# A nanobody against CopR, side chain by side chain

The starting design was a nanobody (VHH) modelled against the transcriptional activator protein CopR from Paracoccus siganidrum. Nothing here rests on measurement: every structure and every effect on binding was computed.

Target sequence: MQATRGGSILQLTAKELALLELMMSAPGRLFSRERILANVWGVSEDPLTNVVDVYIRRLRAKIDHASDDPLIHTVRGLGYRLESIANR

Starting nanobody: QVQLVESGGGLVQAGDSLTLSCAASGRTSSISAMGWFRQHPGKEREFVASINLRVGIAYYADSVKGRFTISRDDVKNMVYLQMNSLKPEDTAVYYCAASLSGRPLISVEVVDYWGQGTQVTVSS

Modelled complex:
Amino acid sequence: MQATRGGSILQLTAKELALLELMMSAPGRLFSRERILANVWGVSEDPLTNVVDVYIRRLRAKIDHASDDPLIHTVRGLGYRLESIANR
Amino acid sequence: QVQLVESGGGLVQAGDSLTLSCAASGRTSSISAMGWFRQHPGKEREFVASINLRVGIAYYADSVKGRFTISRDDVKNMVYLQMNSLKPEDTAVYYCAASLSGRPLISVEVVDYWGQGTQVTVSS
Repeated sequence: MQATRGGSILQLTAKELALLELMMSAPGRLFSRERILANVWGVSEDPLTNVVDVYIRRLRAKIDHASDDPLIHTVRGLGYRLESIANR
Repeated sequence: QVQLVESGGGLVQAGDSLTLSCAASGRTSSISAMGWFRQHPGKEREFVASINLRVGIAYYADSVKGRFTISRDDVKNMVYLQMNSLKPEDTAVYYCAASLSGRPLISVEVVDYWGQGTQVTVSS
């Protein structure tokens, strides 16, 4: 299966796609790092520091271009959410 | 209630292009995604392409990627499937589908509303 945004192919790994799909299941919802870790990696603790942040950064680089409406937002100290500014 | 009406099906030759249209009516503001599934003779419905209307991410089955393009017209509440380089294997009834849940519309389990279907026949 292939995913695109604005006609551009999103070359996502399986984990990056799972992360995107989790966040798209509840647009605008705040996802804590712990909730993302549990749902995407199936663990309660991060055995490698900041794996969720690393994957958010990778996903953001692939789907959020500088000239586009960003989809992935950091809520400092709380986590991440997916929402277009046009849909807020 | 949402109603979906497909159009644009027909008989074409291998290598031809065809555009399917789906018009949504009713409570269209509740629709989070629209897309296309198809049913080959004697088979179950299978995913073809869909688009999330809130974030603009589109999905394609591997069998159609690079050949089919899904697009939308929010003003007319229309979704289109441009089908290029058609093959006899693309012969099927094509169904428009809509989802309210916000989950990726890539499987029949996510579908909340179906259209009636339009026949596409690709001869060799």

Numbering runs sequentially along each chain and follows no antibody scheme.

The nanobody lay along CopR's N-terminal strand, its A58 and Y60 forming backbone hydrogen bonds with target T4 and Q2. From CDR2, N52, V55, I57 and Y59 gathered around the target's helical M24, while R54 rested on target P27. CDR3 placed P104 against target E21 and I106 against target M1. Each variant was made from the best design so far, called the template.

## CDR2 between strand and helix

The first change was I57→M, replacing an isoleucine that sat against target R5, L20 and M24. The predicted verdict was detrimental. No reliable pose emerged, so the new contacts could not be read. Methionine is hydrophobic too, but its flexible chain may have held this spot less well than a branched one.

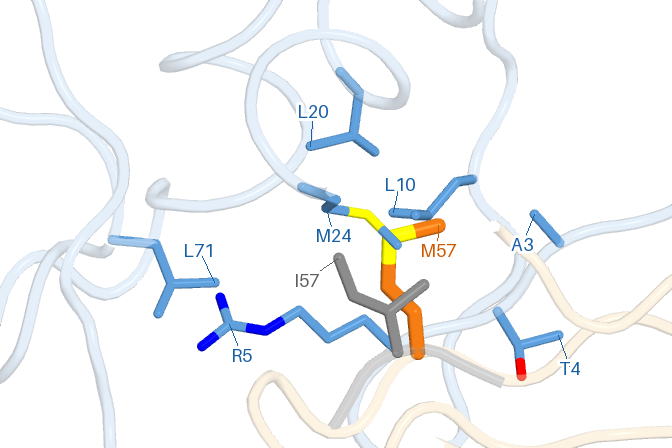
I57→M near target R5, L20 and M24, with the old side chain gray, the new one orange and target residues blue. Each close-up shows one of several predicted models, with close polar atoms joined by dashes; only those that persist from model to model count as bonds in the text.

I57→F offered the same three target residues an aromatic ring. With it in place, the computed complex was weaker. The pose was again uncertain. Hydrophobicity alone seemed insufficient, and the ring may have been the wrong shape for the space.

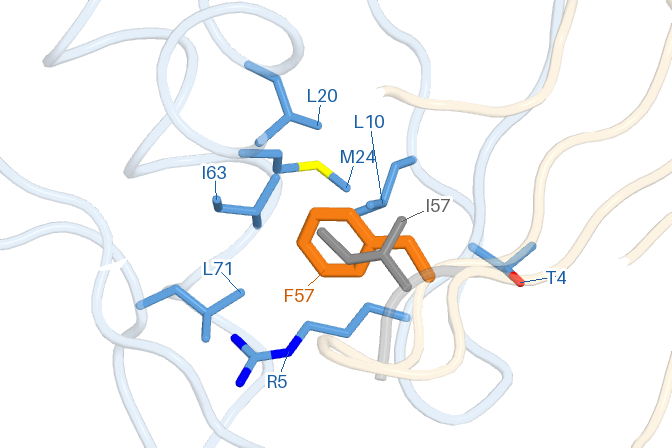
I57→F with target R5, L10, L20 and M24.

## CDR3 at the end of the helix

G102→S added a small side chain where glycine had only grazed target M24 and S25. The model suggested essentially unchanged binding, and the template was kept. Serine hydrogen-bonded to the M24 backbone and leaned on S25, perhaps gaining little more than it paid to shed water.

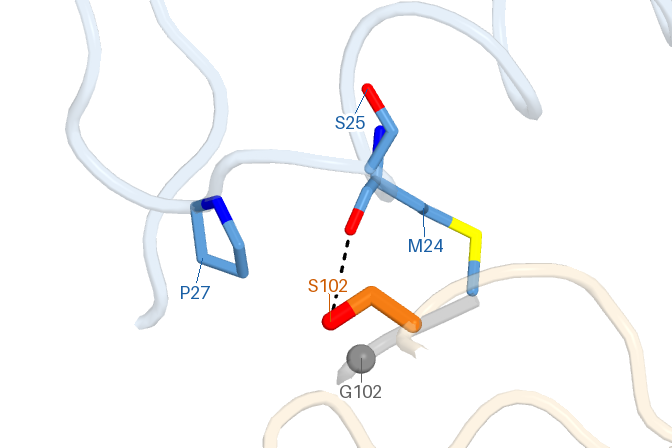
G102→S beside target M24, S25 and P27.

Next door, S101→N replaced a residue in only glancing contact with target S25. The change was predicted to be inconsequential. Asparagine engaged S25 no more than serine had, as one might expect at the rim of an interface.

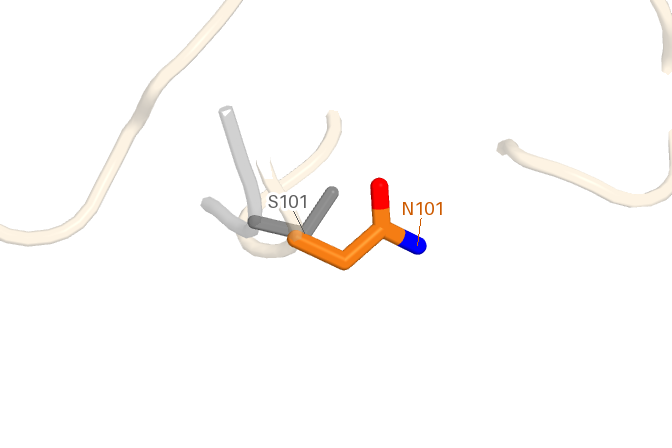
S101→N, with no target residue near enough to be drawn.

G102→D put a carboxylate where glycine skimmed target M24 and S25. Once it was introduced, the modelled complex was weaker. The variant could not be placed with confidence. Since serine had been tolerated, charge or extra size was the likely trouble: the C-terminal end of a helix exposes carbonyl oxygens, which make poor neighbours for an acid.

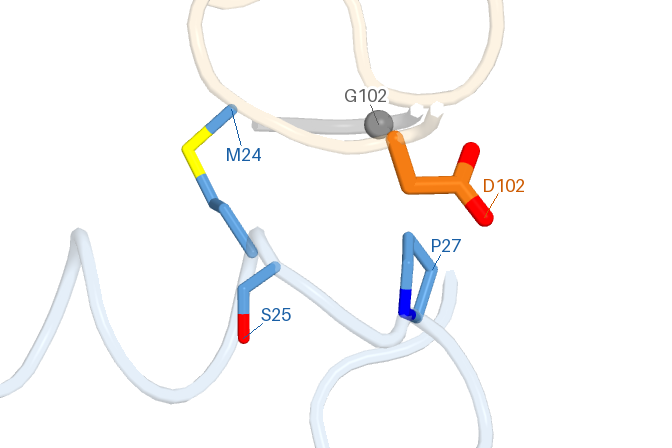
G102→D beside target M24, S25 and P27.

## CDR2 on the hydrophobic patch

I57→T kept the branching of the isoleucine that touched target R5, L20 and M24, in a smaller, more polar form. Modelling suggested that it loosened binding greatly. There was no dependable pose to inspect. Taken with methionine and phenylalanine, the result implied that this site needed both the shape and the nonpolar surface of isoleucine.

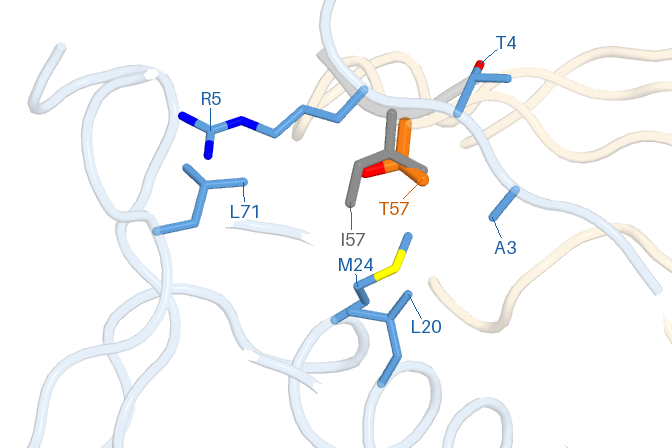
I57→T among target R5, L20 and M24.

V55→K put a long, charged side chain where valine nestled against target M24, L71 and L82. The prediction was strongly detrimental. No convincing pose was found, but a plausible cause was the cost of burying an amine among nonpolar residues.

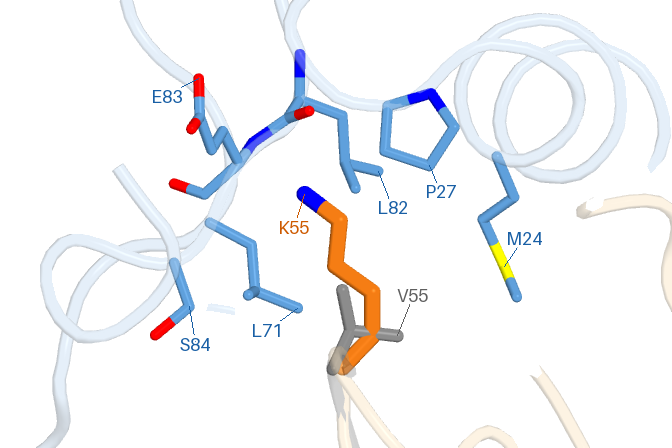
V55→K laid onto the earlier design's pose, with target M24, L71 and L82.

## CDR3 by the N-terminus

I106→W enlarged a residue whose partner was target M1. With tryptophan present, predicted binding was about the same, and the change was not kept. The indole retained M1 and reached target L17 and E21. These contacts did not explain why the wider footprint brought no benefit.

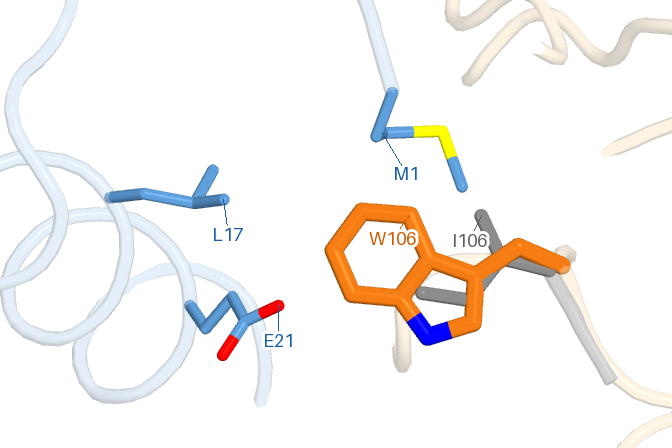
I106→W with target M1, L17 and E21.

## CDR2 on either side of target M24

V55→Y presented an aromatic ring to the valine's partners, target M24, L71 and L82. The modelled complex suggested tighter binding, and this variant became the template. Tyrosine kept those contacts, extended to target E83 and hydrogen-bonded to the L82 backbone. Unlike lysine, it could probably cover the patch with a broad nonpolar face while finding a polar partner at the edge.

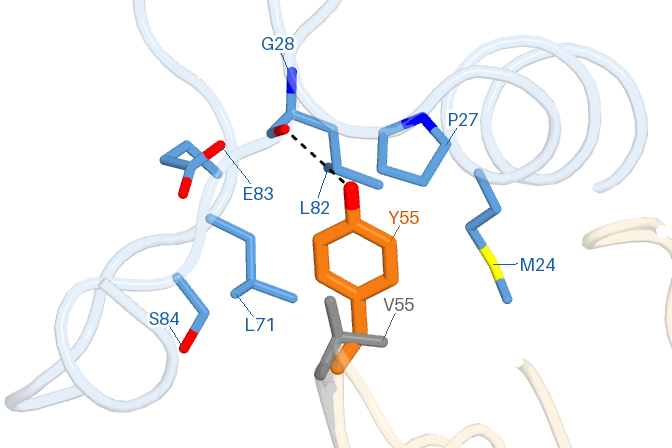
V55→Y against target M24, L71, L82 and E83.

Y59→I removed a ring that, in the new template, lay on target M1 and A3. The computed effect was detrimental. Isoleucine held M1 but lost A3, and a new contact between binder R103 and target S25 evidently did not compensate. A side chain branching so near the backbone may have been poorly shaped to reach A3.

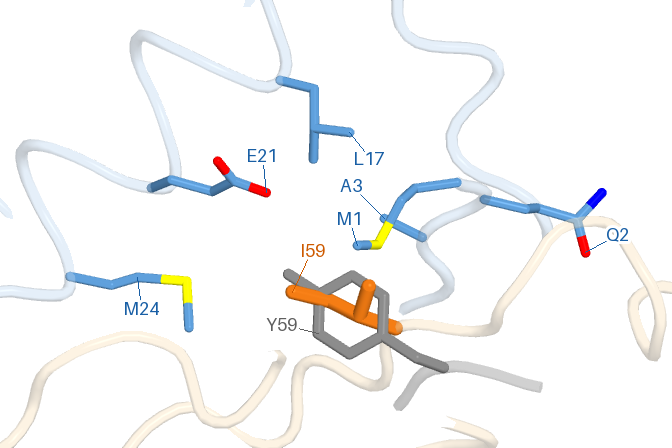
Y59→I near target M1, A3 and M24.

## Along the helix face

P104→H replaced the CDR3 proline resting on target E21. When histidine was introduced, the predicted complex was much tighter, and the change joined Y55 in the template. H104 lay against target L17, L20 and E21, hydrogen-bonded to the L17 backbone, and used its own backbone to bond with E21. Binder R103 also gained packing and a salt bridge with E21. Proline has no amide hydrogen and restricts its loop, so removing it may have mattered alongside adding the imidazole.

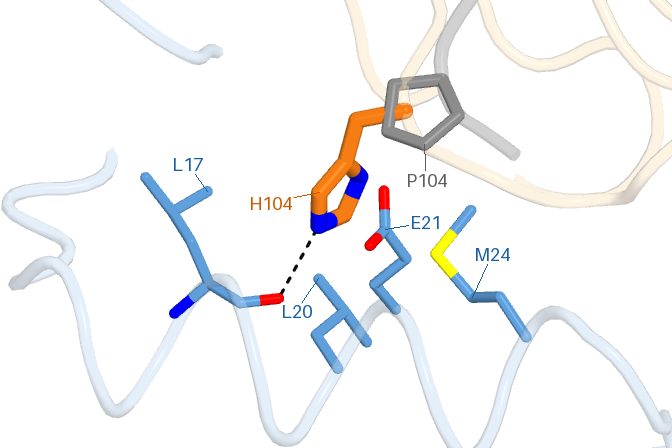
P104→H along target L17, L20, E21 and M24.

N52→F exchanged a small polar CDR2 residue touching target M24 for a large nonpolar one. The model pointed to far looser binding. It gave no trustworthy pose. Although phenylalanine often pairs well with methionine, there may have been no room for a ring here.

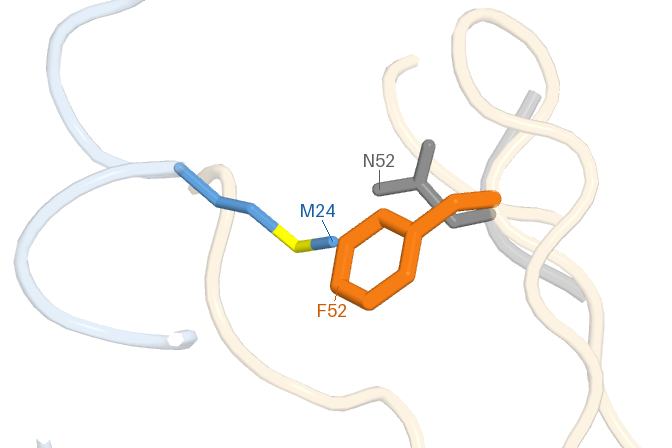
N52→F next to target M24.

G102→D was tried again on the current template, where glycine lightly brushed target E21, M24 and S25. The predicted verdict was strongly detrimental. This time there was a pose: aspartate pressed on M24 and S25, while binder Y55 lost its packing against target E83. That was consistent with an acid being unwelcome at the helix end and disturbing the fit farther away.

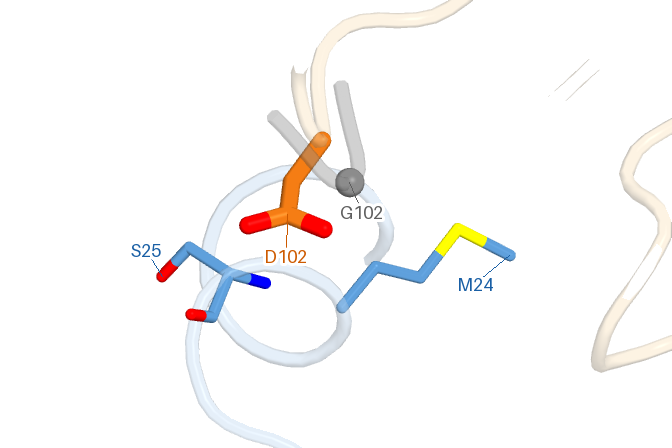
G102→D with target M24 and S25.

## CDR2 and the target's two ends

Y59→K placed a charge where tyrosine covered target M1 and A3. With lysine there, the computed complex was far weaker. Its geometry remained unresolved, though these nonpolar partners would presumably offer an amine little in exchange for its water.

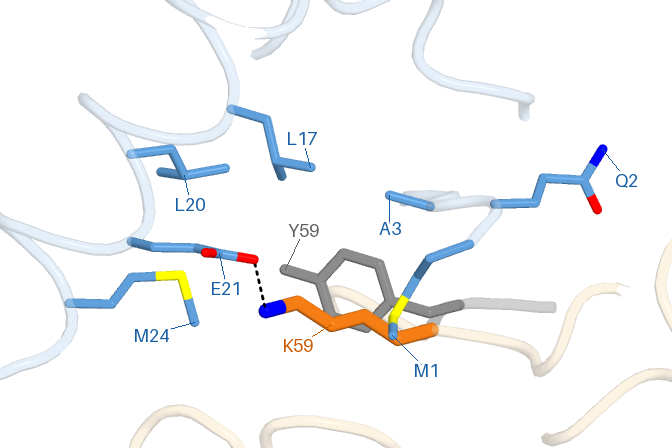
Y59→K near target M1, Q2 and A3.

R54→L changed an arginine that by now lay against target P27 and A86, hydrogen-bonded to the S84 backbone and paired backbone to backbone with N87. The modelled complex suggested looser binding. Leucine preserved the packing but neither hydrogen bond, which implied that the polar links to the target's tail were useful.

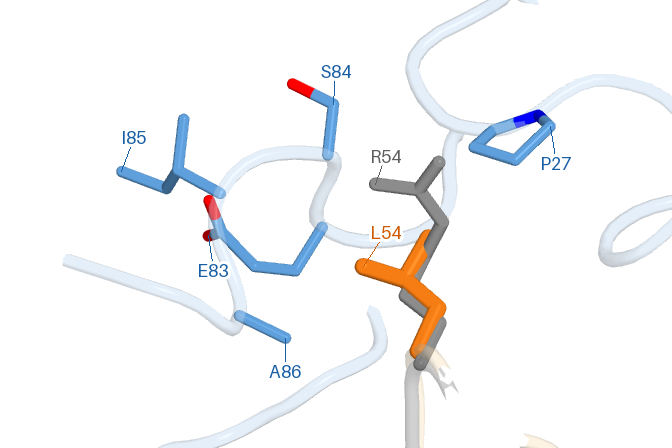
R54→L with target P27, S84 and A86.

Y59→L brought a different aliphatic shape to the tyrosine's place on target M1 and A3. The predicted effect was negligible, so the template kept tyrosine. Leucine held A3, while binder F47 picked up target M1 and binder I57 picked up target M24. Keeping A3 may explain why leucine fared better than isoleucine, although the two were tested on different templates.

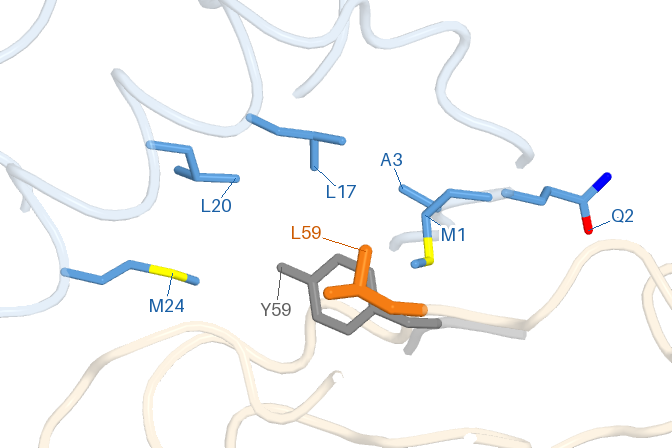
Y59→L near target M1, A3 and M24.

R54→T shortened the residue that engaged target P27, S84, A86 and N87. With threonine in place, the predicted complex was weaker. It made no persistent contact with the target. As with leucine, the loss of arginine's hydrogen bonds was a likely cause, here accompanied by lost packing.

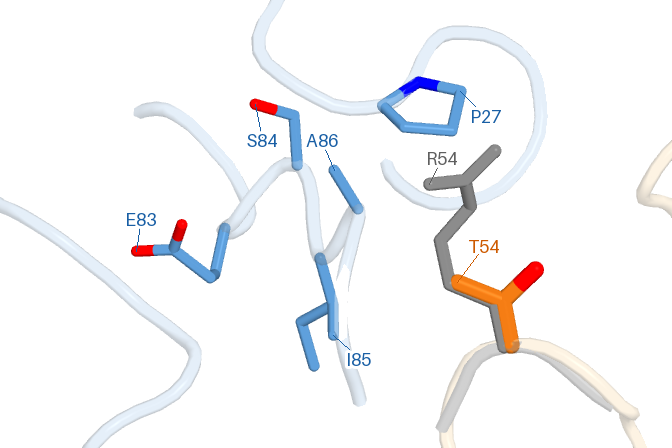
R54→T with target P27, S84 and A86.

## The interface as a whole

The best design carried V55→Y and P104→H. It was predicted to bind far better than the starting nanobody, with moderate confidence in the modelled interface.

Final nanobody: QVQLVESGGGLVQAGDSLTLSCAASGRTSSISAMGWFRQHPGKEREFVASINLRYGIAYYADSVKGRFTISRDDVKNMVYLQMNSLKPEDTAVYYCAASLSGRHLISVEVVDYWGQGTQVTVSS

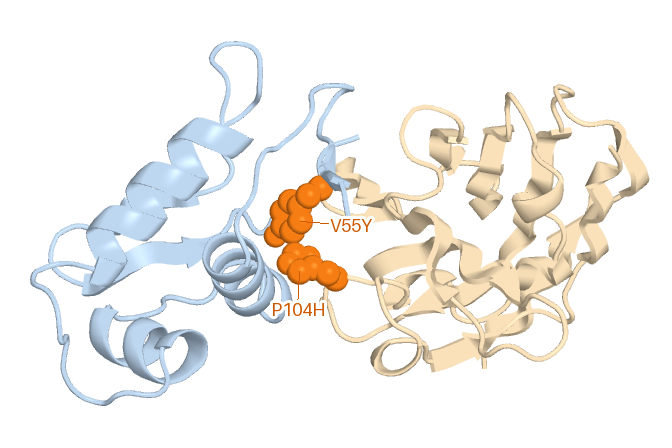
The whole final complex, with CopR pale blue, the nanobody pale orange and its changed side chains, Y55 and H104, as orange spheres.

The predictions favored a binder that paired its backbone with CopR's N-terminal strand through positions 58 and 60 while covering the neighbouring helix. At binder position 55 they favored tyrosine, spread over target M24, L71 and L82 and hydrogen-bonded to nearby backbone, that of E83 in the final model. At 104 they favored histidine against target L17, L20 and E21, with binder R103 supplying the salt bridge.

Elsewhere on the binder, they preferred isoleucine at 57, the reach and hydrogen bonding of arginine at 54, and tyrosine or leucine at 59 to cover target A3. The changes tried at 101 and 106 brought no predicted gain. The choices to avoid were lysine at 55 or 59, isoleucine at 59, a bulky ring in place of N52, and an acid at 102, where small, neutral glycine or serine sufficed.